Client: A proline flanked by glycine and cysteine sits in a strand of my target, a DUF4124 domain-containing protein from Comamonas, and my nanobody is modelled against it.

The target sequence is: MSMNKALCIAAAVLAICHNASASNWESCDLKVQVRDRQSNRAELQTRVIEAKPQAQAECPQPGSALSFRPETEDYQSELPRRQWPSPGKTVNVRYRYLDGECKERGPCRIQHYSPVPR

The starting nanobody is: QVQLQESGGGLVQPGGSLRLSCAASGFTFSSYWMSWVRQAPGEGREWVSVITSNGGRTYYVDSVKGRFTIARDNVKNTLYLLMDSLKSDDTAVYYCAKLVLDGSDWTVDYWGQGTQVTVSS

Predicted structure:
């Protein structure tokens, strides 16, 4: 809901809702390698091997560190810890994000990372 | 090694215009979102504007929309803030900021030294 301002909602019909939903979800197909040491127990620590954007998505760069809380493939639930990929394994990950505005905090990004089979 | 050097501040009358510049070095400028943040005397820092890595999207705090324009030149590694229709409430030190994503929020990784903007009235 990259809803810009009040004009967004009232403006679409009468000028309120000129894009309430605004932003589109963006997606990257990542290949990551799970790091051998996991110093953060709340997130899976990886290194990005490959990144393929869909359309104009901004993807983590190959070679960079990437830490995230894994989610189910539909990104509606956290992946149970015992289903997390093991250290050293290479895993395909779907990265999805939605950019928006968060009140006085300014721009913000909702992010989802889901290991995928292929 | 990251360096952000702001310039272009000064004294201006209400209704006037200024262009702020920020020269960036020590990092791959085109890979990072950038921001202008300001701080009025005795107050906390307020984000003013944000621009994405390639300049494709821009964000503004409500109080400056329609008056300020953020821009970047990824060839010259320079960030700009074009300020029109200045008001006394815009008086502040303006900082150039390199952003990083921390969770769902963009946060400042490095600040510049700041440039003073004073709108006399």
């Amino acid at each position: 809901m990259s809803m810009n301002k009040a004009l967004c909602i009232a403006a679409a019909v009468l000028a309120i809702c000129h894009n309430a939903s605004a932003s589109n979800w963006e997606s990257c197909d990542l290949k990551v390698q799970v790091r051998d040491r996991q110093s953060n127990r709340a997130e899976l620590q990886t290194r990005v091997i490959e990144a393929k954007p869909q359309a104009q998505a901004e993807c983590p760069q190959p070679g960079s560190a990437l830490s995230f809380r894994p989610e189910t493939e539909d990104y509606q639930s956290e992946l149970p810890r015992r289903q997390w990929p093991s250290p050293g394994k290479t895993v395909n990950v779907r990265y999805r994000y939605l950019d928006g505005e968060c009140k006085e905090r300014g721009p913000c990004r909702i992010q989802h990372y889901s290991p995928v089979p292929r | 090694q990251v360096q952000l050097q702001e310039s272009g501040g000064g004294l201006v009358q209400p209704g006037g215009s200024l262009r702020l510049s920020c020269a960036a070095s020590g990092f791959t400028f085109s890979s990072y979102w950038m921001s202008w943040v300001r701080q009025a005397p005795g107050e906390g820092r307020e984000w003013v504007s944000v621009i994405t890595s390639n300049g494709g999207r821009t964000y503004y705090v409500d109080s400056v929309k329609g008056r300020f324009t953020i821009a970047r030149d990824n060839v010259k590694n320079t960030l700009y803030l074009l300020m029109d229709s200045l008001k006394s409430d815009d008086t502040a030190v303006y900082y150039c900021a390199k952003l990083v994503l921390d969770g769902s929020d963009w946060t400042v990784d490095y600040w510049g030294q700041g440039t003073q903007v004073t709108v006399s009235s």

Consultant: That is target Pro107, and binder Trp33, Trp47, Val50, Tyr59 and Trp106 gather around it. Numbering runs sequentially along each chain, not by an antibody scheme. All the structures and binding effects we discuss are computed predictions rather than measurements. Each mutant is compared with the template, meaning the best design so far.

Client: What happens with p.Ser53Ile and p.Tyr59Lys together, both in CDR2?

Consultant: The mutant is a far poorer predicted binder. In the template, Ser53 only grazes target Glu58, while Tyr59 rests against target Glu101 and Pro107. The mutant cannot be placed reliably, so its contacts are unknown. Losing the ring beside the proline may be costly, but either mutation could be responsible.

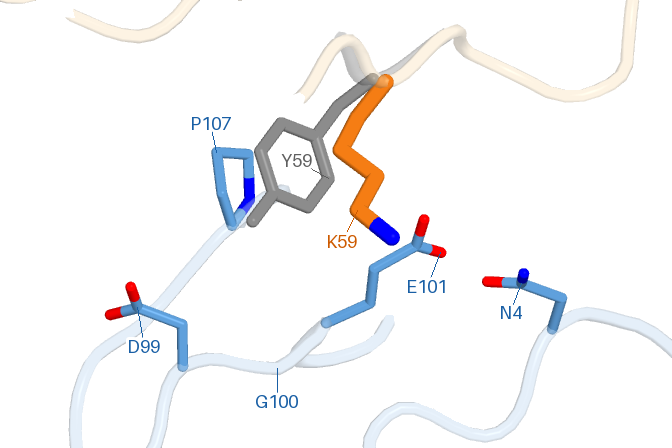
The p.Tyr59Lys mutation is laid onto the template's pose near target Glu101 and Pro107, with the old side chain gray, the new one orange and target residues blue. Here and below, any dashes link polar atoms that lie close in one sampled model; some don't hold up in repeat predictions, and the text doesn't count them.

Client: And p.Asp105Phe, in CDR3?

Consultant: It is predicted to stabilize the complex, and this mutant becomes the template. Binder Asp105 forms a salt bridge with target Arg105. Phenylalanine gives up that charge pairing but still lies against the arginine, and it also reaches target Cys102 and Cys108. Next door, binder Ser104 gains a hydrogen bond to the backbone of target Arg109. Covering the nonpolar cysteines is probably worth more than the salt bridge.

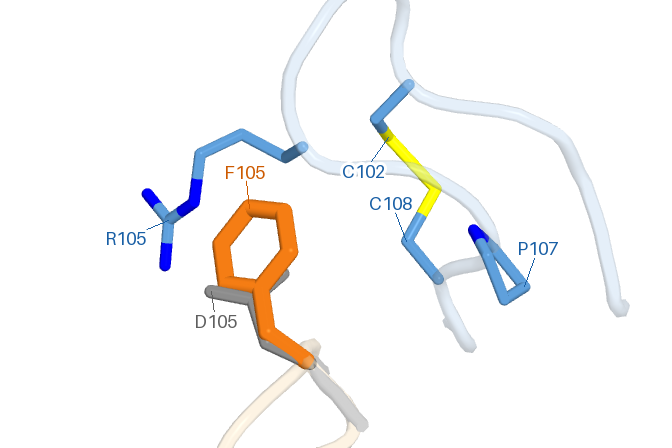
The p.Asp105Phe mutation is shown with target Cys102, Arg105, Pro107 and Cys108.

Client: How about its neighbour, p.Trp106Tyr?

Consultant: That mutant is less likely to bind, by the model. Binder Trp106 lies against target Pro107 and Arg109. Tyrosine instead touches target Cys108 and hydrogen-bonds to Arg109, leaving the proline. The new polar contact apparently does not repay the loss of the broader indole surface.

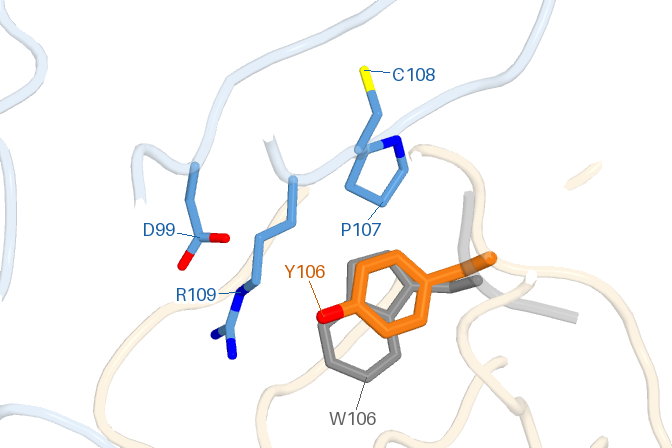
The p.Trp106Tyr mutation appears beside target Pro107, Cys108 and Arg109.

Client: What does p.Phe105Lys do?

Consultant: It is predicted to destabilize the complex greatly. The template's ring covers target Cys102, Arg105 and Cys108, whereas the lysine mutant has no dependable pose. A flexible, positive side chain seems ill suited to a nonpolar patch bordered by arginine.

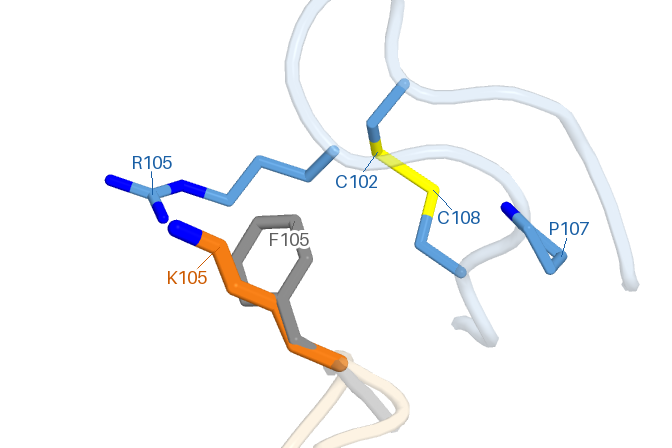
Target Cys102, Arg105 and Cys108 are drawn around p.Phe105Lys.

Client: And p.Phe105Arg at the same position?

Consultant: This is also a much poorer predicted binder. The phenylalanine's packing disappears, and the binder's new arginine sits close to target Arg105, positive against positive. Binder Ser104 also loses the hydrogen bond it had gained to the target backbone. Lost packing and repulsion could explain both basic substitutions, and Phe105 stays.

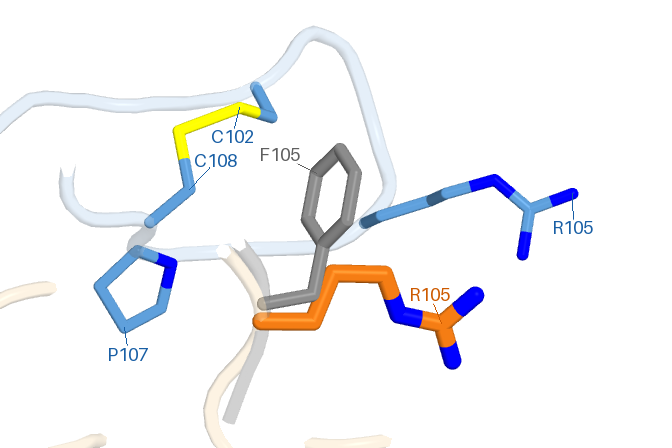
The p.Phe105Arg mutation is seen with target Cys102, Arg105 and Cys108.

Client: What about p.Leu101Asp, earlier in CDR3?

Consultant: By the model, binding becomes far less likely. Binder Leu101 leans on target Arg109 and Gln111, and with aspartate no trustworthy arrangement emerges. An acid near arginine can look attractive, but leucine probably supplies a nonpolar surface for those long side chains that a short carboxylate, costly to strip of water, cannot replace.

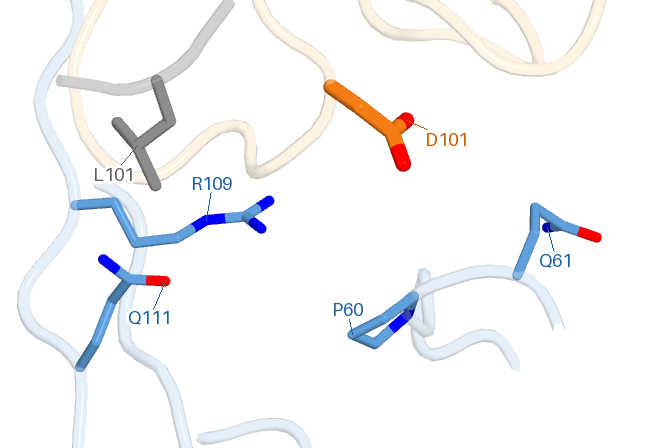
The p.Leu101Asp mutation is overlaid on the template's pose near target Arg109 and Gln111.

Client: How does p.Ser104Lys fare with p.Phe105Trp, both in CDR3?

Consultant: The pair makes a poorer predicted binder. Tryptophan touches the same target residues as phenylalanine: Cys102, Arg105 and Cys108. Binder Lys104 keeps the backbone-to-backbone hydrogen bond with target Arg109 but lacks the one from serine's hydroxyl. The added positive charge or the bulkier ring might be at fault, and this mutant cannot separate them.

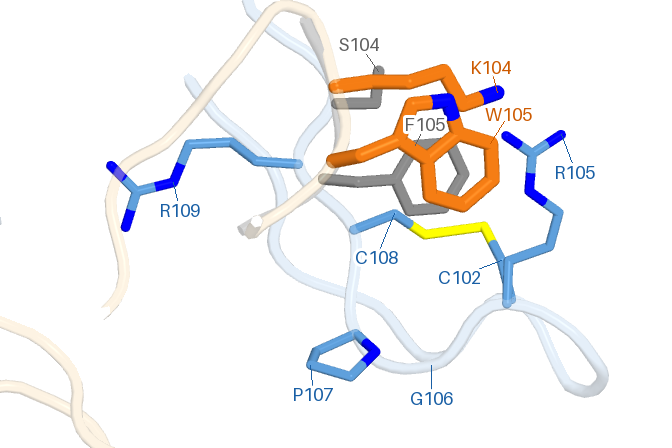
The p.Ser104Lys and p.Phe105Trp mutations are shown with target Cys102, Arg105, Cys108 and Arg109.

Client: What comes of p.Ser53Arg, in CDR2?

Consultant: It gives a better predicted binder, which becomes the template. In the preceding template, Ser53 has a backbone hydrogen bond to target Glu58. Arginine keeps it, lies along that glutamate and reaches the backbone of target Cys59 with a further hydrogen bond. A long, positive hydrogen-bond donor plausibly suits this acidic loop.

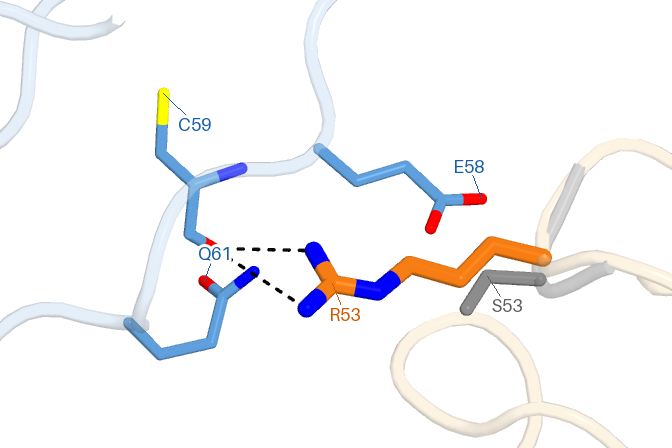
The p.Ser53Arg mutation appears with target Glu58, Cys59 and Gln61.

Client: And p.Trp106Glu, back in CDR3?

Consultant: A large destabilization of the complex is predicted. The tryptophan that covers target Pro107 and Arg109 is gone, and the model finds no convincing placement for the mutant. Together with the tyrosine result, this suggests that the position needs a broad ring more than a polar partner for the arginine.

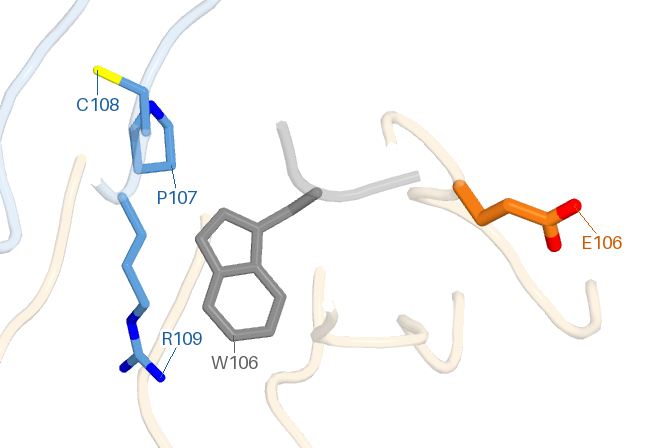
The p.Trp106Glu mutation is laid onto the template's pose beside target Pro107, Cys108 and Arg109.

Client: What about p.Thr52Ser with p.Arg57Lys, in CDR2?

Consultant: This mutant is more likely to bind, by the model, and both mutations enter the template. Binder Arg57 forms a salt bridge with target Asp99. Lysine keeps that pairing, packs against the aspartate and also bridges to target Glu26, although binder Trp33 loses its contact with target Pro107. Binder residue 52 hardly meets target Glu58 as either threonine or serine. The contacts point toward lysine fitting between the acids, but neither mutation is tested alone.

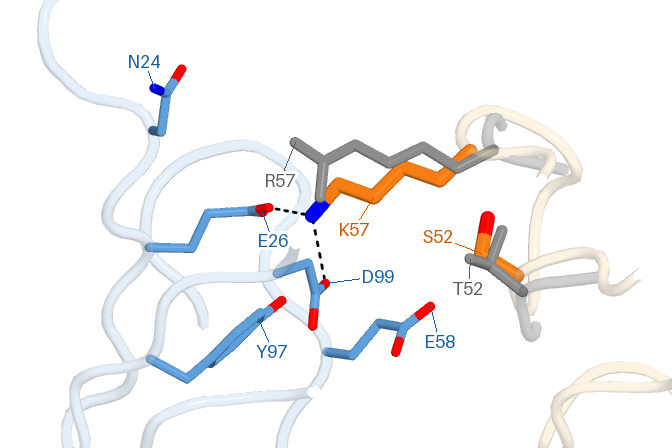
The p.Thr52Ser and p.Arg57Lys mutations are drawn with target Glu26, Glu58 and Asp99.

Client: How does p.Lys57Tyr compare?

Consultant: It is predicted to destabilize the complex. Tyrosine lies against target Asp99 and Gly100 and hydrogen-bonds to the glycine's backbone, but the salt bridges to target Glu26 and Asp99 vanish. Elsewhere, binder Tyr59 replaces Trp47 against target Gly106, and binder Leu101 parts from target Gln111. I infer that these acids favor a positive charge over extra ring surface.

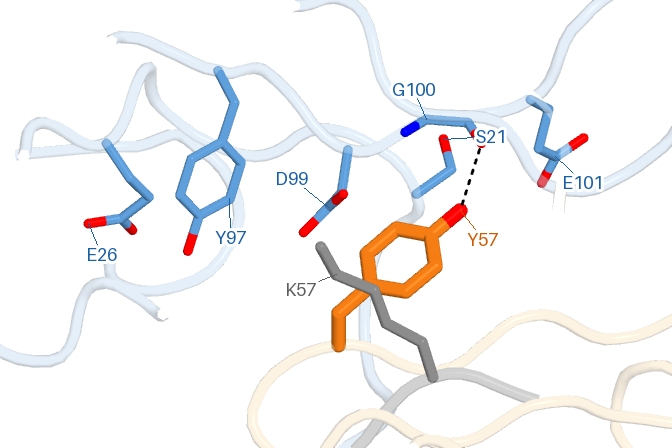
Target Glu26, Asp99 and Gly100 are shown around p.Lys57Tyr.

Client: And p.Trp33His in CDR1, combined with p.Lys57Gln?

Consultant: That is a far poorer predicted binder. Template Trp33 hydrogen-bonds to target Glu58 and rests on it and Asp99, while histidine only brushes target Glu58 and Arg109. Binder Gln57 loses lysine's salt bridges and scarcely reaches Asp99. The nanobody also shifts, and its framework Trp47 leaves target Gly106. Both mutations remove contacts with the acids, so their shares of the loss are unclear.

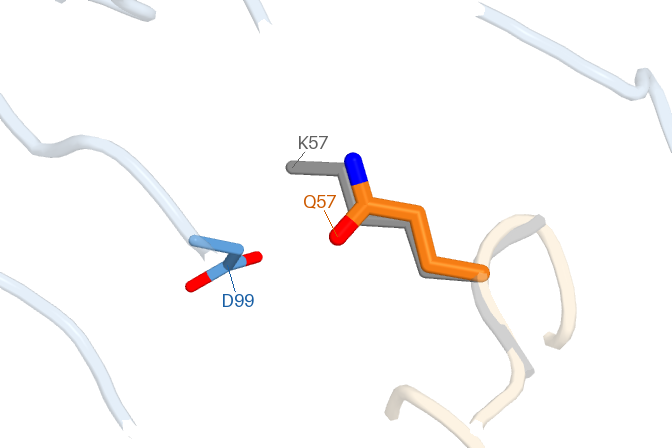
The p.Lys57Gln mutation is shown near target Asp99, with the template laid onto the mutant's pose.

Client: What does p.Arg53Phe do in CDR2?

Consultant: The model makes it less likely to bind. Phenylalanine retains the backbone hydrogen bond and the packing with target Glu58. It cannot form the salt bridge that Arg53 makes with that glutamate in the current template, or the hydrogen bond to the backbone of target Cys59. Arginine's polar tip therefore seems to matter beyond its bulk.

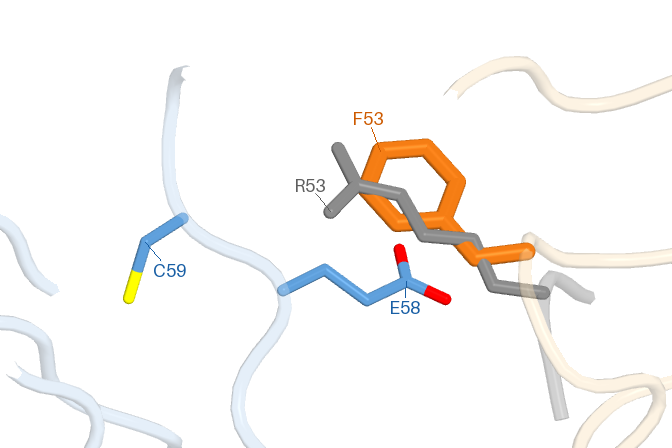
The p.Arg53Phe mutation is seen beside target Glu58 and Cys59.

Client: And p.Ser104Pro, in CDR3?

Consultant: Predicted binding is essentially unchanged, and the template keeps serine. Proline loses the hydroxyl's hydrogen bond to the backbone of target Arg109, but the bond between the two backbones survives. The hydroxyl thus looks dispensable, so its loss alone probably does not explain the earlier mutant carrying Lys104.

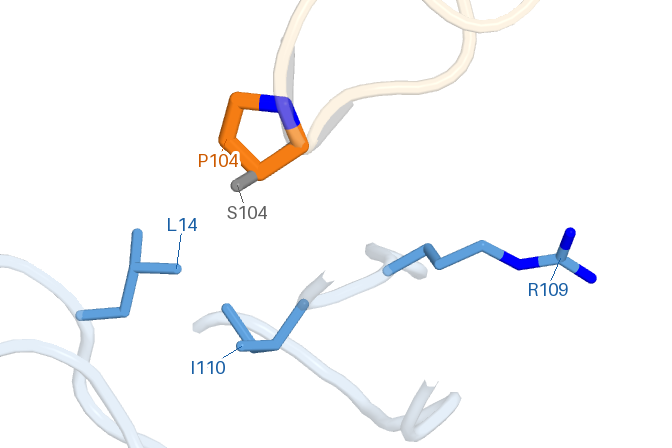
The p.Ser104Pro mutation appears near target Arg109 and Ile110, with the template laid onto the mutant's pose.

Client: What about p.Tyr59Asp in CDR2 with p.Leu101Ile in CDR3?

Consultant: Together they are predicted to destabilize the complex severely. Template Tyr59 covers target Glu101 and Pro107, and template Leu101 meets target Arg109 and Gln111, but the mutant has no reliable pose. Aspartate removes a ring and would bring negative charge near a glutamate, which is a plausible cause. Isoleucine's different branching may contribute too.

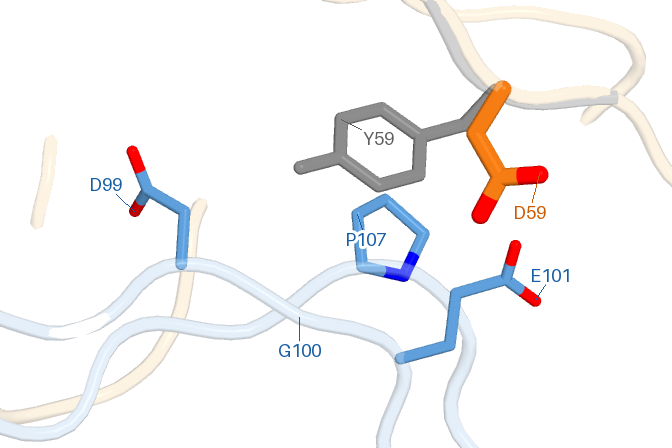
The p.Tyr59Asp mutation is overlaid on the template's pose near target Asp99, Glu101 and Pro107.

Client: How do p.Ser31Thr and p.Trp33Lys fare, both in CDR1?

Consultant: The mutant is much less likely to bind, by the model. Binder Ser31 hydrogen-bonds to target Gln61, which threonine merely skims. Binder Lys33 trades tryptophan's packing and hydrogen bond for salt bridges with target Glu58 and Asp99, but comes close to the positive target Arg109. Although binder Trp106 gains contact with target Cys108, binder Arg53 loses its salt bridge, and binder Trp47 and Lys57 stop packing against target Gly106 and Asp99, respectively. The new charge pairs seem to come at their neighbours' expense, though the threonine may share the blame.

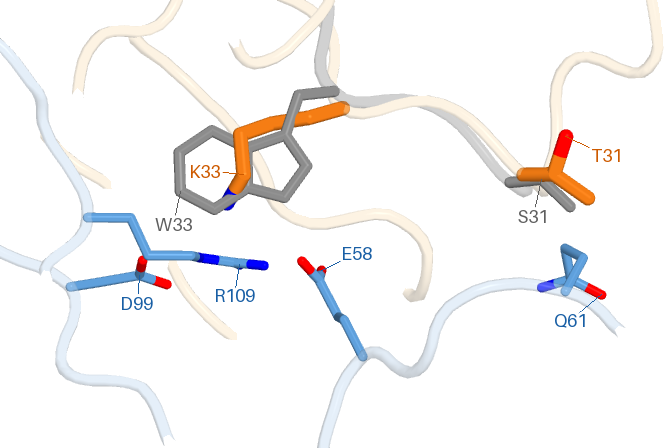
The p.Ser31Thr and p.Trp33Lys mutations are drawn with target Glu58, Gln61, Asp99 and Arg109.

Client: Which design comes out best overall?

Consultant: The one carrying p.Thr52Ser, p.Ser53Arg, p.Arg57Lys and p.Asp105Phe. It is a far better predicted binder than the start, and its interface is modelled with confidence.

Its sequence is: QVQLQESGGGLVQPGGSLRLSCAASGFTFSSYWMSWVRQAPGEGREWVSVISRNGGKTYYVDSVKGRFTIARDNVKNTLYLLMDSLKSDDTAVYYCAKLVLDGSFWTVDYWGQGTQVTVSS

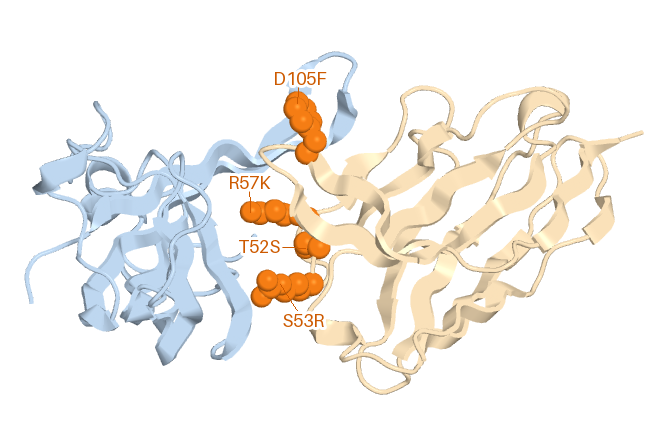
The whole final complex is shown with the target pale blue, the binder pale orange and the side chains that differ from the start as orange spheres.

Client: So what does this target want from a binder?

Consultant: In CDR3, the predictions favor nonpolar side chains: Phe105 over target Cys102, Arg105 and Cys108, Trp106 on target Pro107 and Arg109, and Leu101 against target Arg109 and Gln111. Binder Gly103 and Ser104 add backbone hydrogen bonds to target Gln111 and Arg109, respectively, and position 104 tolerates proline.

In CDR2, they favor positive side chains facing the acids, with Arg53 at target Glu58 and Lys57 between target Glu26 and Asp99. Binder Trp47, Val50 and Tyr59 surround the target proline, while binder Trp33 lies across target Glu58 and Asp99. Keeping Trp33 and Tyr59 looks prudent, although that evidence comes only from double mutants.

They disfavor a positive charge at binder position 105, acids at 101 or 106, a smaller ring at 106, and aromatic replacements for the basic residues at 53 and 57. On this surface, a possible salt bridge is generally a poor predicted trade for a well-packed nonpolar side chain.